Designing a nanobody against Flavobacterium TonB

The binder covered a surface made of several target strands and the nearby N-terminal segment, with its short helix. The target was the energy transducer TonB from an unclassified Flavobacterium, possibly a single domain of it.

Target sequence: MYYNERADIKSEFPGGAEALERFIKENYKNPKTEITGRIHIGFVIEKDRTLSDIKVLGDMDHRAEAIQVLKISPKWTPAKIKNNPVRVVYTLPIAIN

Starting nanobody: QVQLVESGGGLVQAGGSLRLSCAASGSTFDIIKMGWYRQAPGKERELVAAIHIMYDLPYYADSVKGRFTISRDNAKNTVYLQMNSLKPEDTAVYYCAALLATTYRRYWGQGTQVTVSS

Predicted starting complex, target first:
């Protein structure tokens, strides 16, 4: 397993970083609307392009919603090292308005 | 705020071993990565090894792969760098660094000198 930023070909959300940002904004339902800030989500992008092992840094109150959004994610493009698909770790900040 | 305290540097003969430690204290709950950089005289500071806190995933610079091992003690917010088969070219000041999620900035320790004699 590797860092996504260290892959020869990096895994991406379909449509790139701007599409990912829109996907999060459209699908993240903040159940505690008085809470603002930033959360940090880690996950594994599997060789089959699905997401697994979702973790939220230090904030259990937002974990369920962050997990729910990532569970409906489309498949990401595969990360590769020397033209072989590899598992990678990705970390994602989410702004909570 | 986070404080990083390094230990374990010193003088060692080529082929020898040293173990560096970095203890993090203060607001440590949002540390994403911890790692080691080094800076030799007249050179830029370079990344040596890092570990992802959530996944315990290590990274090594090519120059140290197979010789250095990074590890973590989760209970103590401490990372270790085991340095084996040391070479004179490993001589540098070694700095612990932590990347925090909330600021997305690296915080640095004071550095510890490692000197490898031939």
């Amino acid at each position: 397993m590797y860092y996504n930023e260290r892959a020869d070909i990096k895994s991406e959300f379909p449509g790139g970083a701007e599409a990912l940002e829109r996907f999060i904004k459209e699908n993240y339902k903040n159940p505690k609307t008085e809470i603002t800030g930033r959360i940090h989500i880690g996950f594994v992008i599997e060789k089959d392009r699905t997401l697994s092992d979702i973790k939220v840094l230090g904030d259990m109150d937002h974990r369920a919603e962050a997990i729910q959004v990532l569970k409906i994610s489309p498949k990401w493009t595969p990360a590769k090292i020397k033209n072989n698909p590899v598992r990678v770790v990705y970390t994602l900040p989410i702004a909570i308005n | 705020q986070v404080q990083l305290v390094e230990s374990g540097g010193g003088l060692v003969q080529a082929g020898g071993s040293l173990r560096l430690s970095c203890a993090a204290s203060g607001s440590t709950f949002d540390i994403i990565k911890m790692g080691w950089y080094r800076q030799a005289p007249g050179k830029e500071r370079e990344l040596v090894a890092a570990i992802h806190i959530m996944y315990d995933l290590p990274y090594y610079a090519d120059s140290v792969k197979g010789r250095f091992t990074i590890s973590r003690d989760n209970a103590k917010n401490t990372v270790y760098l085991q340095m084996n088969s040391l070479k004179p070219e490993d001589t540098a000041v070694y700095y612990c660094a932590a990347l925090l999620a909330t600021t997305y900035r690296r915080y640095w320790g004071q550095g510890t000198q490692v000197t490898v004699s031939s």

Residues are numbered sequentially along each chain, without an antibody numbering scheme. All structures and binding effects here were computed, and only experiments could confirm them.

At the start, the binder's CDR2 loop (His52, Met54, Tyr55, Leu57, Tyr59) reached from the target's strands to its N-terminus. Binder Lys33 in CDR1 paired with target Glu5, while Ile32 in CDR1 and Ala101 and Tyr104 in CDR3 lay against target His40. Each design was built on and compared with the baseline, the best design up to that point. Swaps always refer to the binder.

1. Ile32Ser/Tyr55Asp/Leu57Val was predicted to bind far worse, and gave no reliable pose. Tyr55 had hydrogen-bonded to the backbone of target Gly42, Phe43 and Asp53, Leu57 had covered the target's first three residues and Val89, and Ile32 had touched His40. All three side chains shrank, probably sacrificing packing, but their effects could not be separated.

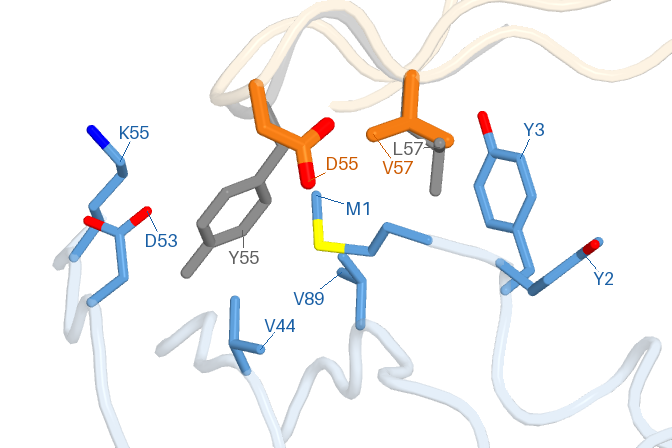
Tyr55Asp/Leu57Val laid onto the earlier pose near target Tyr3, Asp53 and Val89, with old side chains gray, new ones orange and target residues blue. These views use one predicted model apiece and draw its polar contacts as dashes; a bond that most other predictions lack is treated as absent in the text.

2. Leu57Phe alone ranked far lower, with no dependable placement on the target. Leucine had fitted against target Met1, Tyr2, Tyr3 and Val89, with a backbone hydrogen bond to Tyr3. Phenylalanine is also hydrophobic, so its larger, rigid ring was the likely problem.

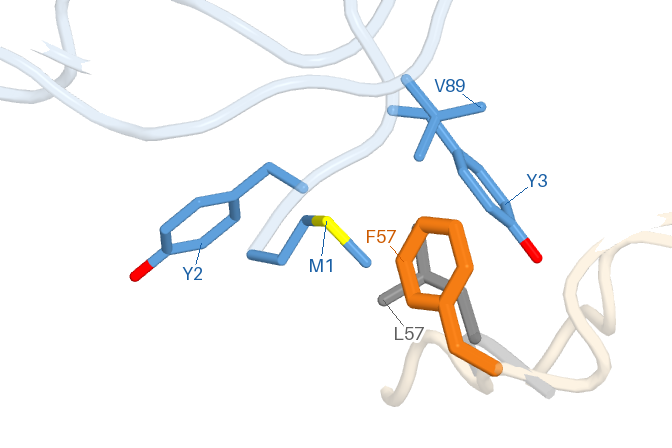
Leu57Phe beside target Met1, Tyr2, Tyr3 and Val89.

3. Ile31Phe/Ile51Pro/His52Val was much less likely to bind, by the model, and its pose was uncertain. The isoleucines had only grazed the target, whereas His52 had packed against target Tyr3 and shared a backbone hydrogen bond with it. Proline may have distorted CDR2, though no swap was isolated.

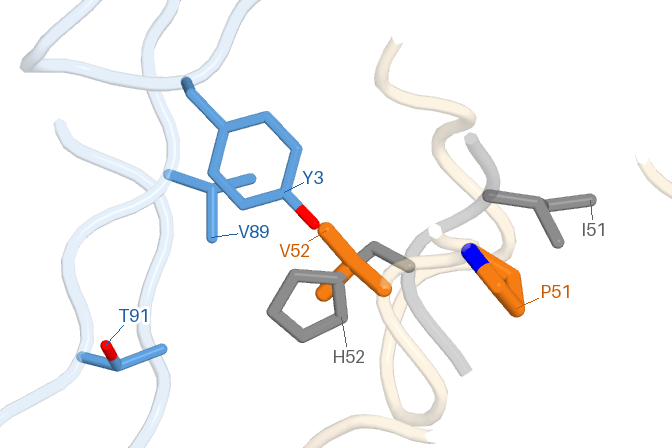
Ile51Pro/His52Val near target Tyr3, Val89 and Thr91.

4. Ala101Leu was predicted to bind better and became the baseline. Alanine had reached only target His40; leucine also reached Thr91 and Pro93, plausibly burying more nonpolar surface. Other contacts shifted too: binder Ile32 moved from His40 to Thr91, Met54 gained His40, and Tyr104 lost it.

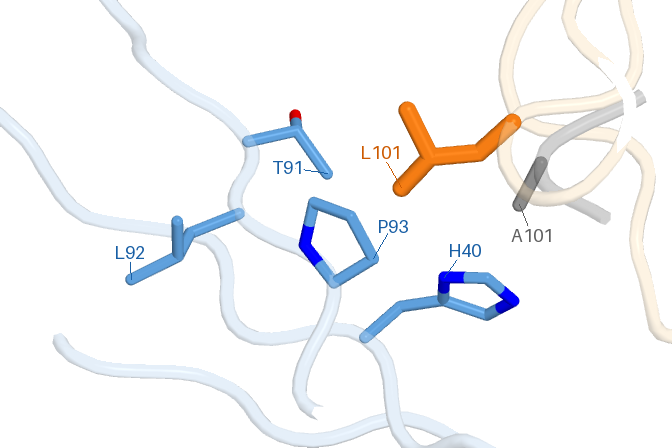
Ala101Leu by target His40, Thr91 and Pro93, with the old binder laid onto the new pose.

5. Phe29Leu/Tyr55Ser/Tyr59Lys was expected to reduce affinity sharply, and no convincing complex emerged. Phe29 in CDR1 had made only light contact. Serine was probably too short to reach the target backbone as Tyr55 had, and lysine put a positive charge where Tyr59 had rested on target Tyr3 and Arg6.

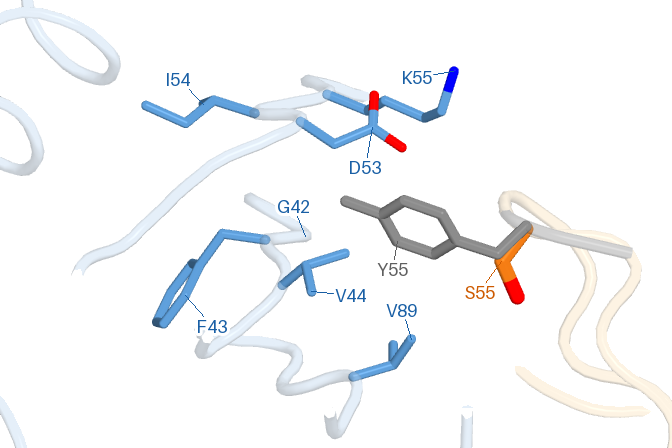
Tyr55Ser laid onto the earlier pose among target Gly42, Phe43, Asp53, Lys55 and Val89.

6. Tyr55Leu/Leu101Val ranked far below the baseline and also lacked a trustworthy pose. Leucine could not supply Tyr55's side-chain hydrogen bonds, and valine had less reach than Leu101 toward target Thr91 and Pro93. Either loss could have mattered.

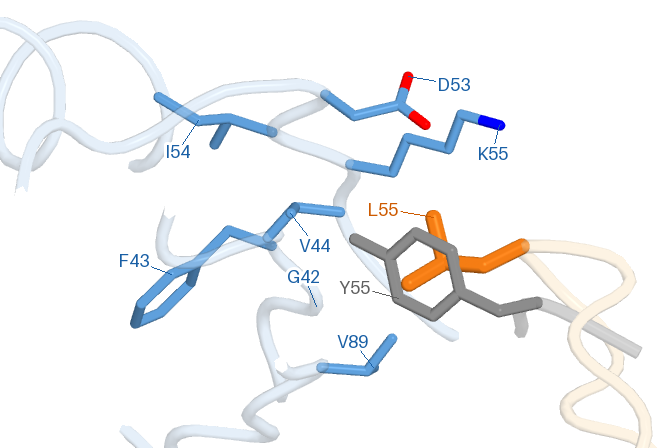
Tyr55Leu near target Gly42, Phe43, Asp53, Lys55 and Val89.

7. With Lys33Arg, the nanobody was predicted to bind much worse and could not be placed with confidence. Lysine had packed against target Tyr3 and formed a salt bridge with Glu5. Arginine retains the charge, so these contacts did not explain the drop.

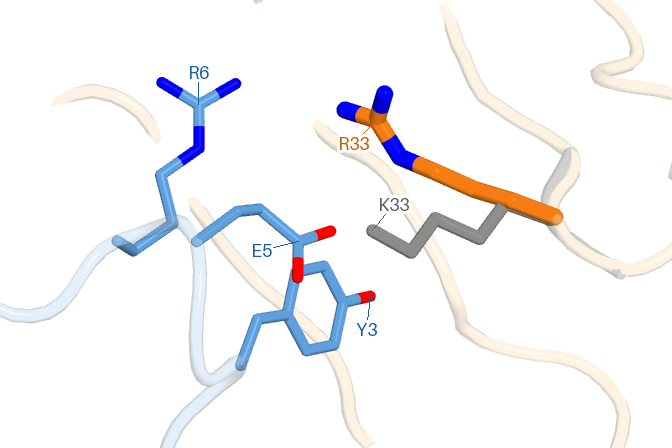
Lys33Arg laid onto the earlier pose beside target Tyr3, Glu5 and Arg6.

8. Asp30His/Leu57Ile was far less likely to bind, by the model, which found no reliable pose. Asp30 in CDR1 had hydrogen-bonded to target His40. Isoleucine branches closer to the backbone than leucine and may have fitted the target's N-terminus poorly, but the loss of Asp30 could also have been responsible.

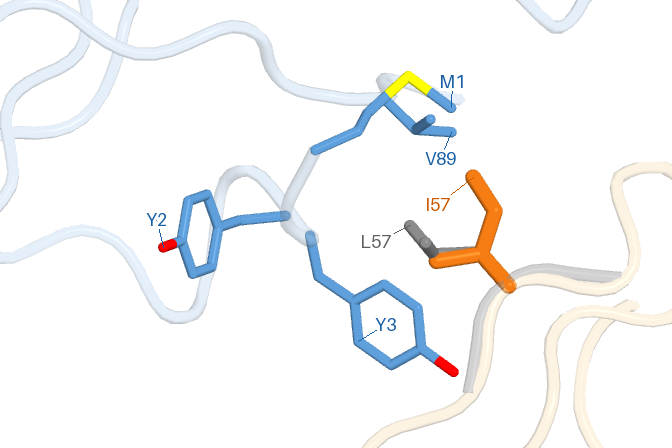
Leu57Ile laid onto the earlier pose by target Met1, Tyr2, Tyr3 and Val89.

9. For Tyr55Phe/Tyr59Thr, a large reduction in affinity was expected. Phenylalanine kept most of Tyr55's packing but, having no hydroxyl, lost the hydrogen bonds to the backbone of target Gly42, Phe43 and Asp53. Threonine kept target Tyr3 but lost Arg6. The hydroxyl looked important, although both swaps removed contacts.

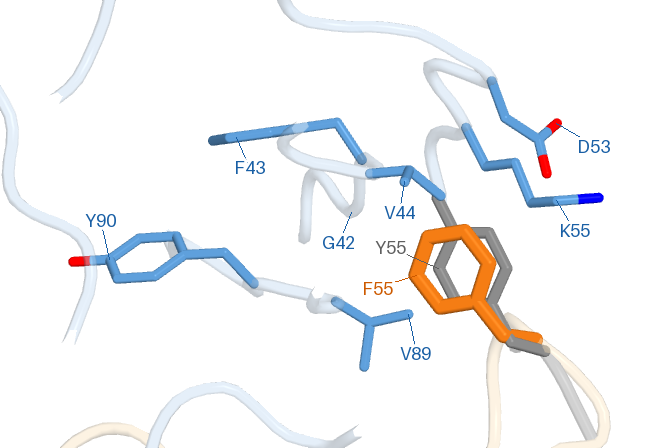
Tyr55Phe among target Gly42, Phe43, Asp53, Lys55 and Val89.

10. Tyr59Lys/Leu101Phe ranked lower. Lysine still lay against target Tyr3 and Arg6, but brought like charges together. Phe101 kept target His40 while trading Thr91 and Pro93 for Leu57 and Gly58. Binder Lys33 also lost Tyr3 and its salt bridge to Glu5, leaving several possible causes.

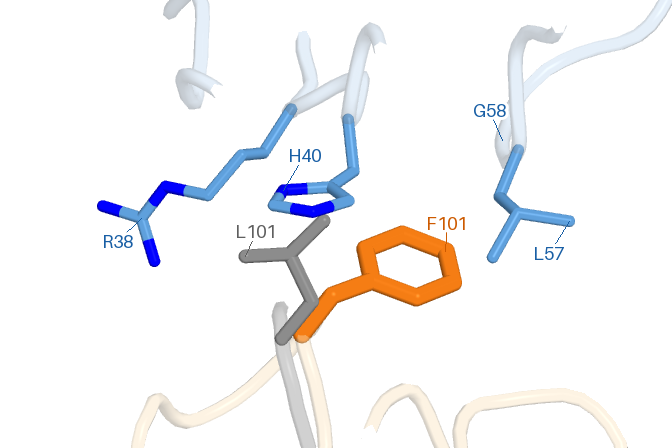
Leu101Phe near target Arg38, His40, Leu57 and Gly58, with the old binder laid onto the new pose.

11. Tyr59Arg by itself was predicted to bind worse. Like tyrosine, arginine touched target Tyr3 and Arg6, but it placed a positive charge next to Arg6. Repulsion was a reasonable inference, consistent with both lysine designs. Several binder contacts with target Thr91 also disappeared.

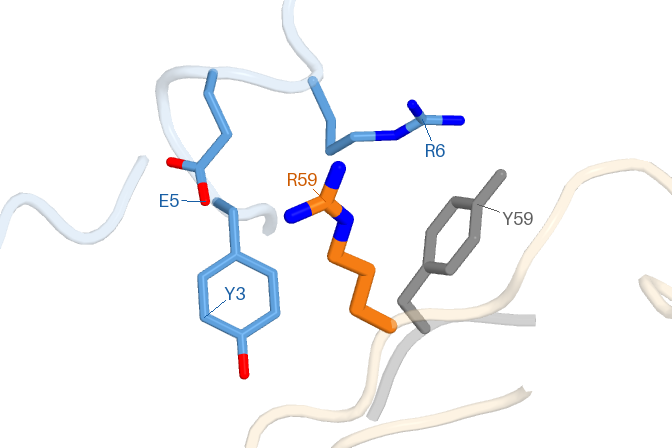
Tyr59Arg beside target Tyr3, Glu5 and Arg6.

12. Lys33Arg/Arg106Asp was expected to enhance affinity, and the pair was carried forward. Arg33 kept lysine's contacts with target Tyr3 and Glu5, and binder Ala50 gained Tyr3. Position 106 in CDR3 made no steady target contact before or after. Since Lys33Arg alone had ranked far lower, Asp106 made the difference in this context, perhaps through charge balance within the binder; the contacts did not show how.

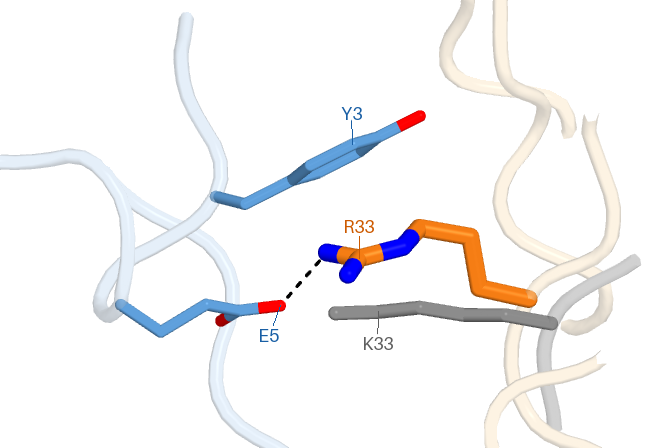
Lys33Arg with target Tyr3 and Glu5.

13. Met54Leu was less likely to bind than the new baseline, by the model. Methionine had packed against target Gly42, Lys55 and Val56, whereas leucine only brushed that area. In this setting, the flexible, unbranched chain seemed to follow the strands more closely.

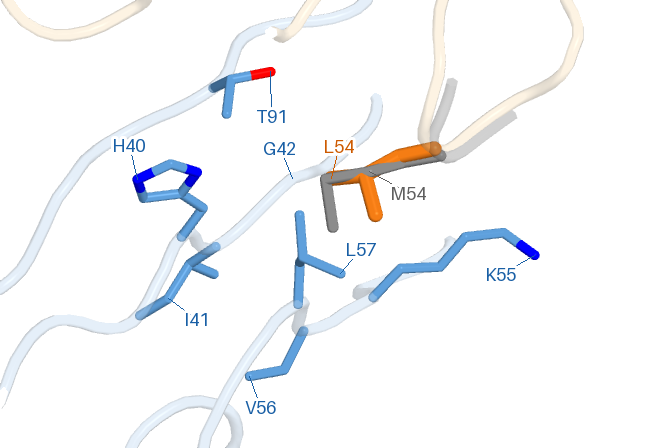
Met54Leu near target Gly42, Lys55, Val56 and Leu57.

14. Thr28Val/His52Asp/Met54Leu ranked lower. Position 28 in CDR1 had no lasting target contact either way. Asp52 kept target Tyr3 and made a backbone hydrogen bond to it, but lacked the one His52 had formed with Thr91 in the baseline. Leu54 packed only against target Leu57. These losses may have outweighed the gains.

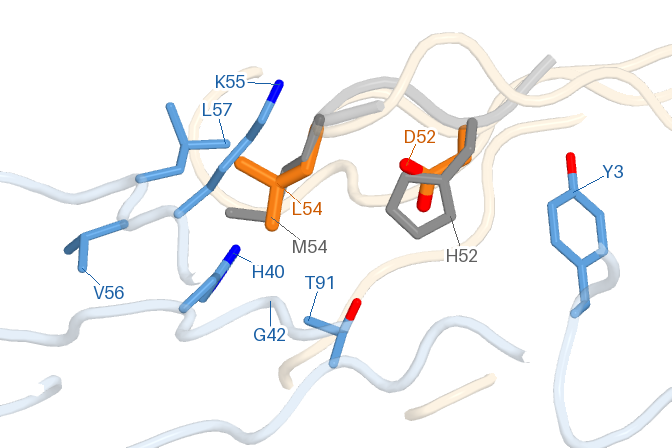
His52Asp/Met54Leu near target Tyr3, Lys55, Leu57 and Thr91.

15. Asp30Ser/Ile51Leu/Tyr59Asn was predicted to bind far worse. Serine gave up Asp30's salt bridge with target Arg38 and its packing on His40, and neighbouring binder Phe29 lost its contacts too. Asn59 kept target Tyr3 but lost Arg6, while position 51 remained marginal. Weakening two separate patches probably accounted for the fall.

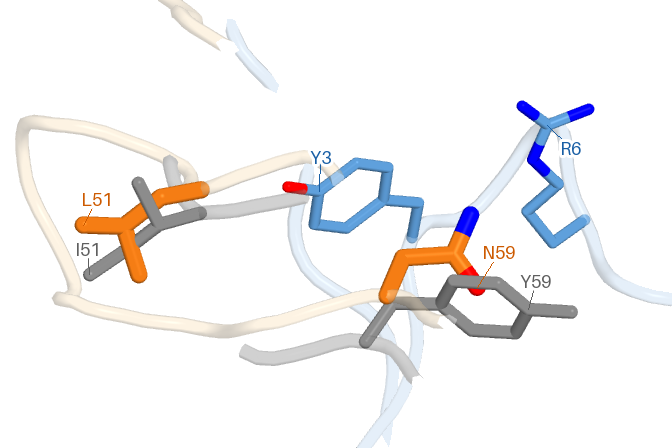
Ile51Leu/Tyr59Asn near target Tyr3 and Arg6.

16. On its own, His52Asp was expected to reduce affinity. Aspartate again exchanged the hydrogen bond with target Thr91 for a backbone bond to Tyr3. Binder Phe29 lost target Arg38, His40 and Leu57, and new contacts from Ile32 and Met54 apparently did not compensate.

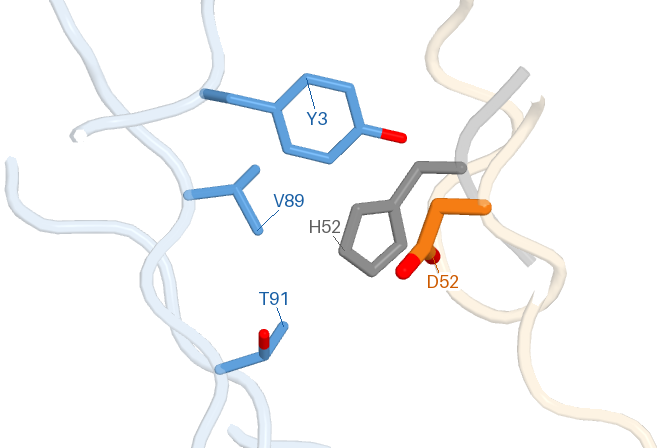
His52Asp beside target Tyr3, Val89 and Thr91.

17. His52Asp/Met54Leu/Leu99Asn ranked higher and became the baseline. Asp52 again engaged target Tyr3, and Leu54 packed against Lys55 and Leu57. In CDR3, Leu99 had grazed target Glu5, while Asn99 made no steady contact. Binder Leu101 lost its packing, but Tyr104 gained a hydrogen bond and packing with target His40. The first two swaps had each ranked lower alone, so Asn99 may have accommodated them by rearranging CDR3, although it was never tried separately.

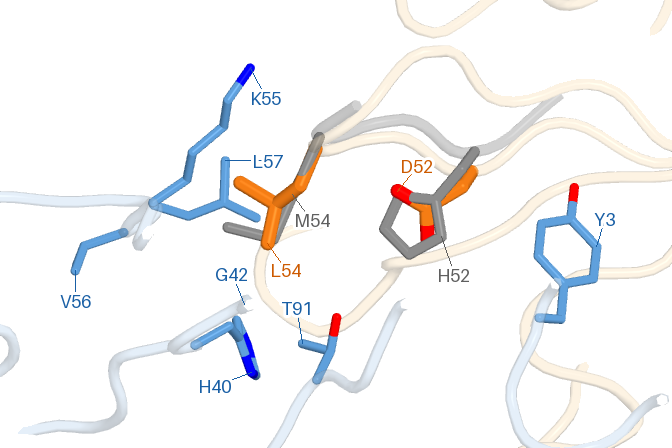
His52Asp/Met54Leu among target Tyr3, His40, Lys55, Leu57 and Thr91.

Design 17 was the overall best, carrying Lys33Arg/His52Asp/Met54Leu/Leu99Asn/Ala101Leu/Arg106Asp. It was predicted to bind far better than the start, with moderate confidence in its interface.

Final nanobody: QVQLVESGGGLVQAGGSLRLSCAASGSTFDIIRMGWYRQAPGKERELVAAIDILYDLPYYADSVKGRFTISRDNAKNTVYLQMNSLKPEDTAVYYCAANLLTTYRDYWGQGTQVTVSS

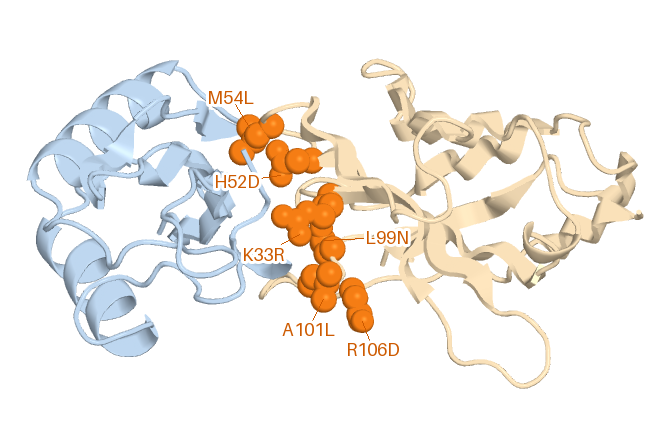
The final complex, with the target pale blue, the binder pale orange and side chains that differ from the start as orange spheres.

For this target, the predictions favored three features in CDR2: tyrosine at 55, with a ring for packing and a hydroxyl for the target backbone; leucine at 57, fitted against the target's N-terminus and Val89; and tyrosine at 59, spanning target Tyr3 and Arg6. Every design that altered one of these ranked lower, although only 57 and 59 were changed singly. The modelled interface also kept a positive residue at binder position 33 facing target Glu5, and surrounded target His40 with binder Phe29, Asp30, Ile32 and Tyr104, combining hydrogen bonds with packing.

Other preferences depended on context. Leu101 helped when introduced but later gave up its contacts, Arg33 was favored only alongside Asp106, and Asp52 and Leu54 only in the design with Asn99. The predictions argued against a bulky ring at 57, positive charge at 59, losing the hydroxyl at 55, and judging any swap apart from the rest of the binder.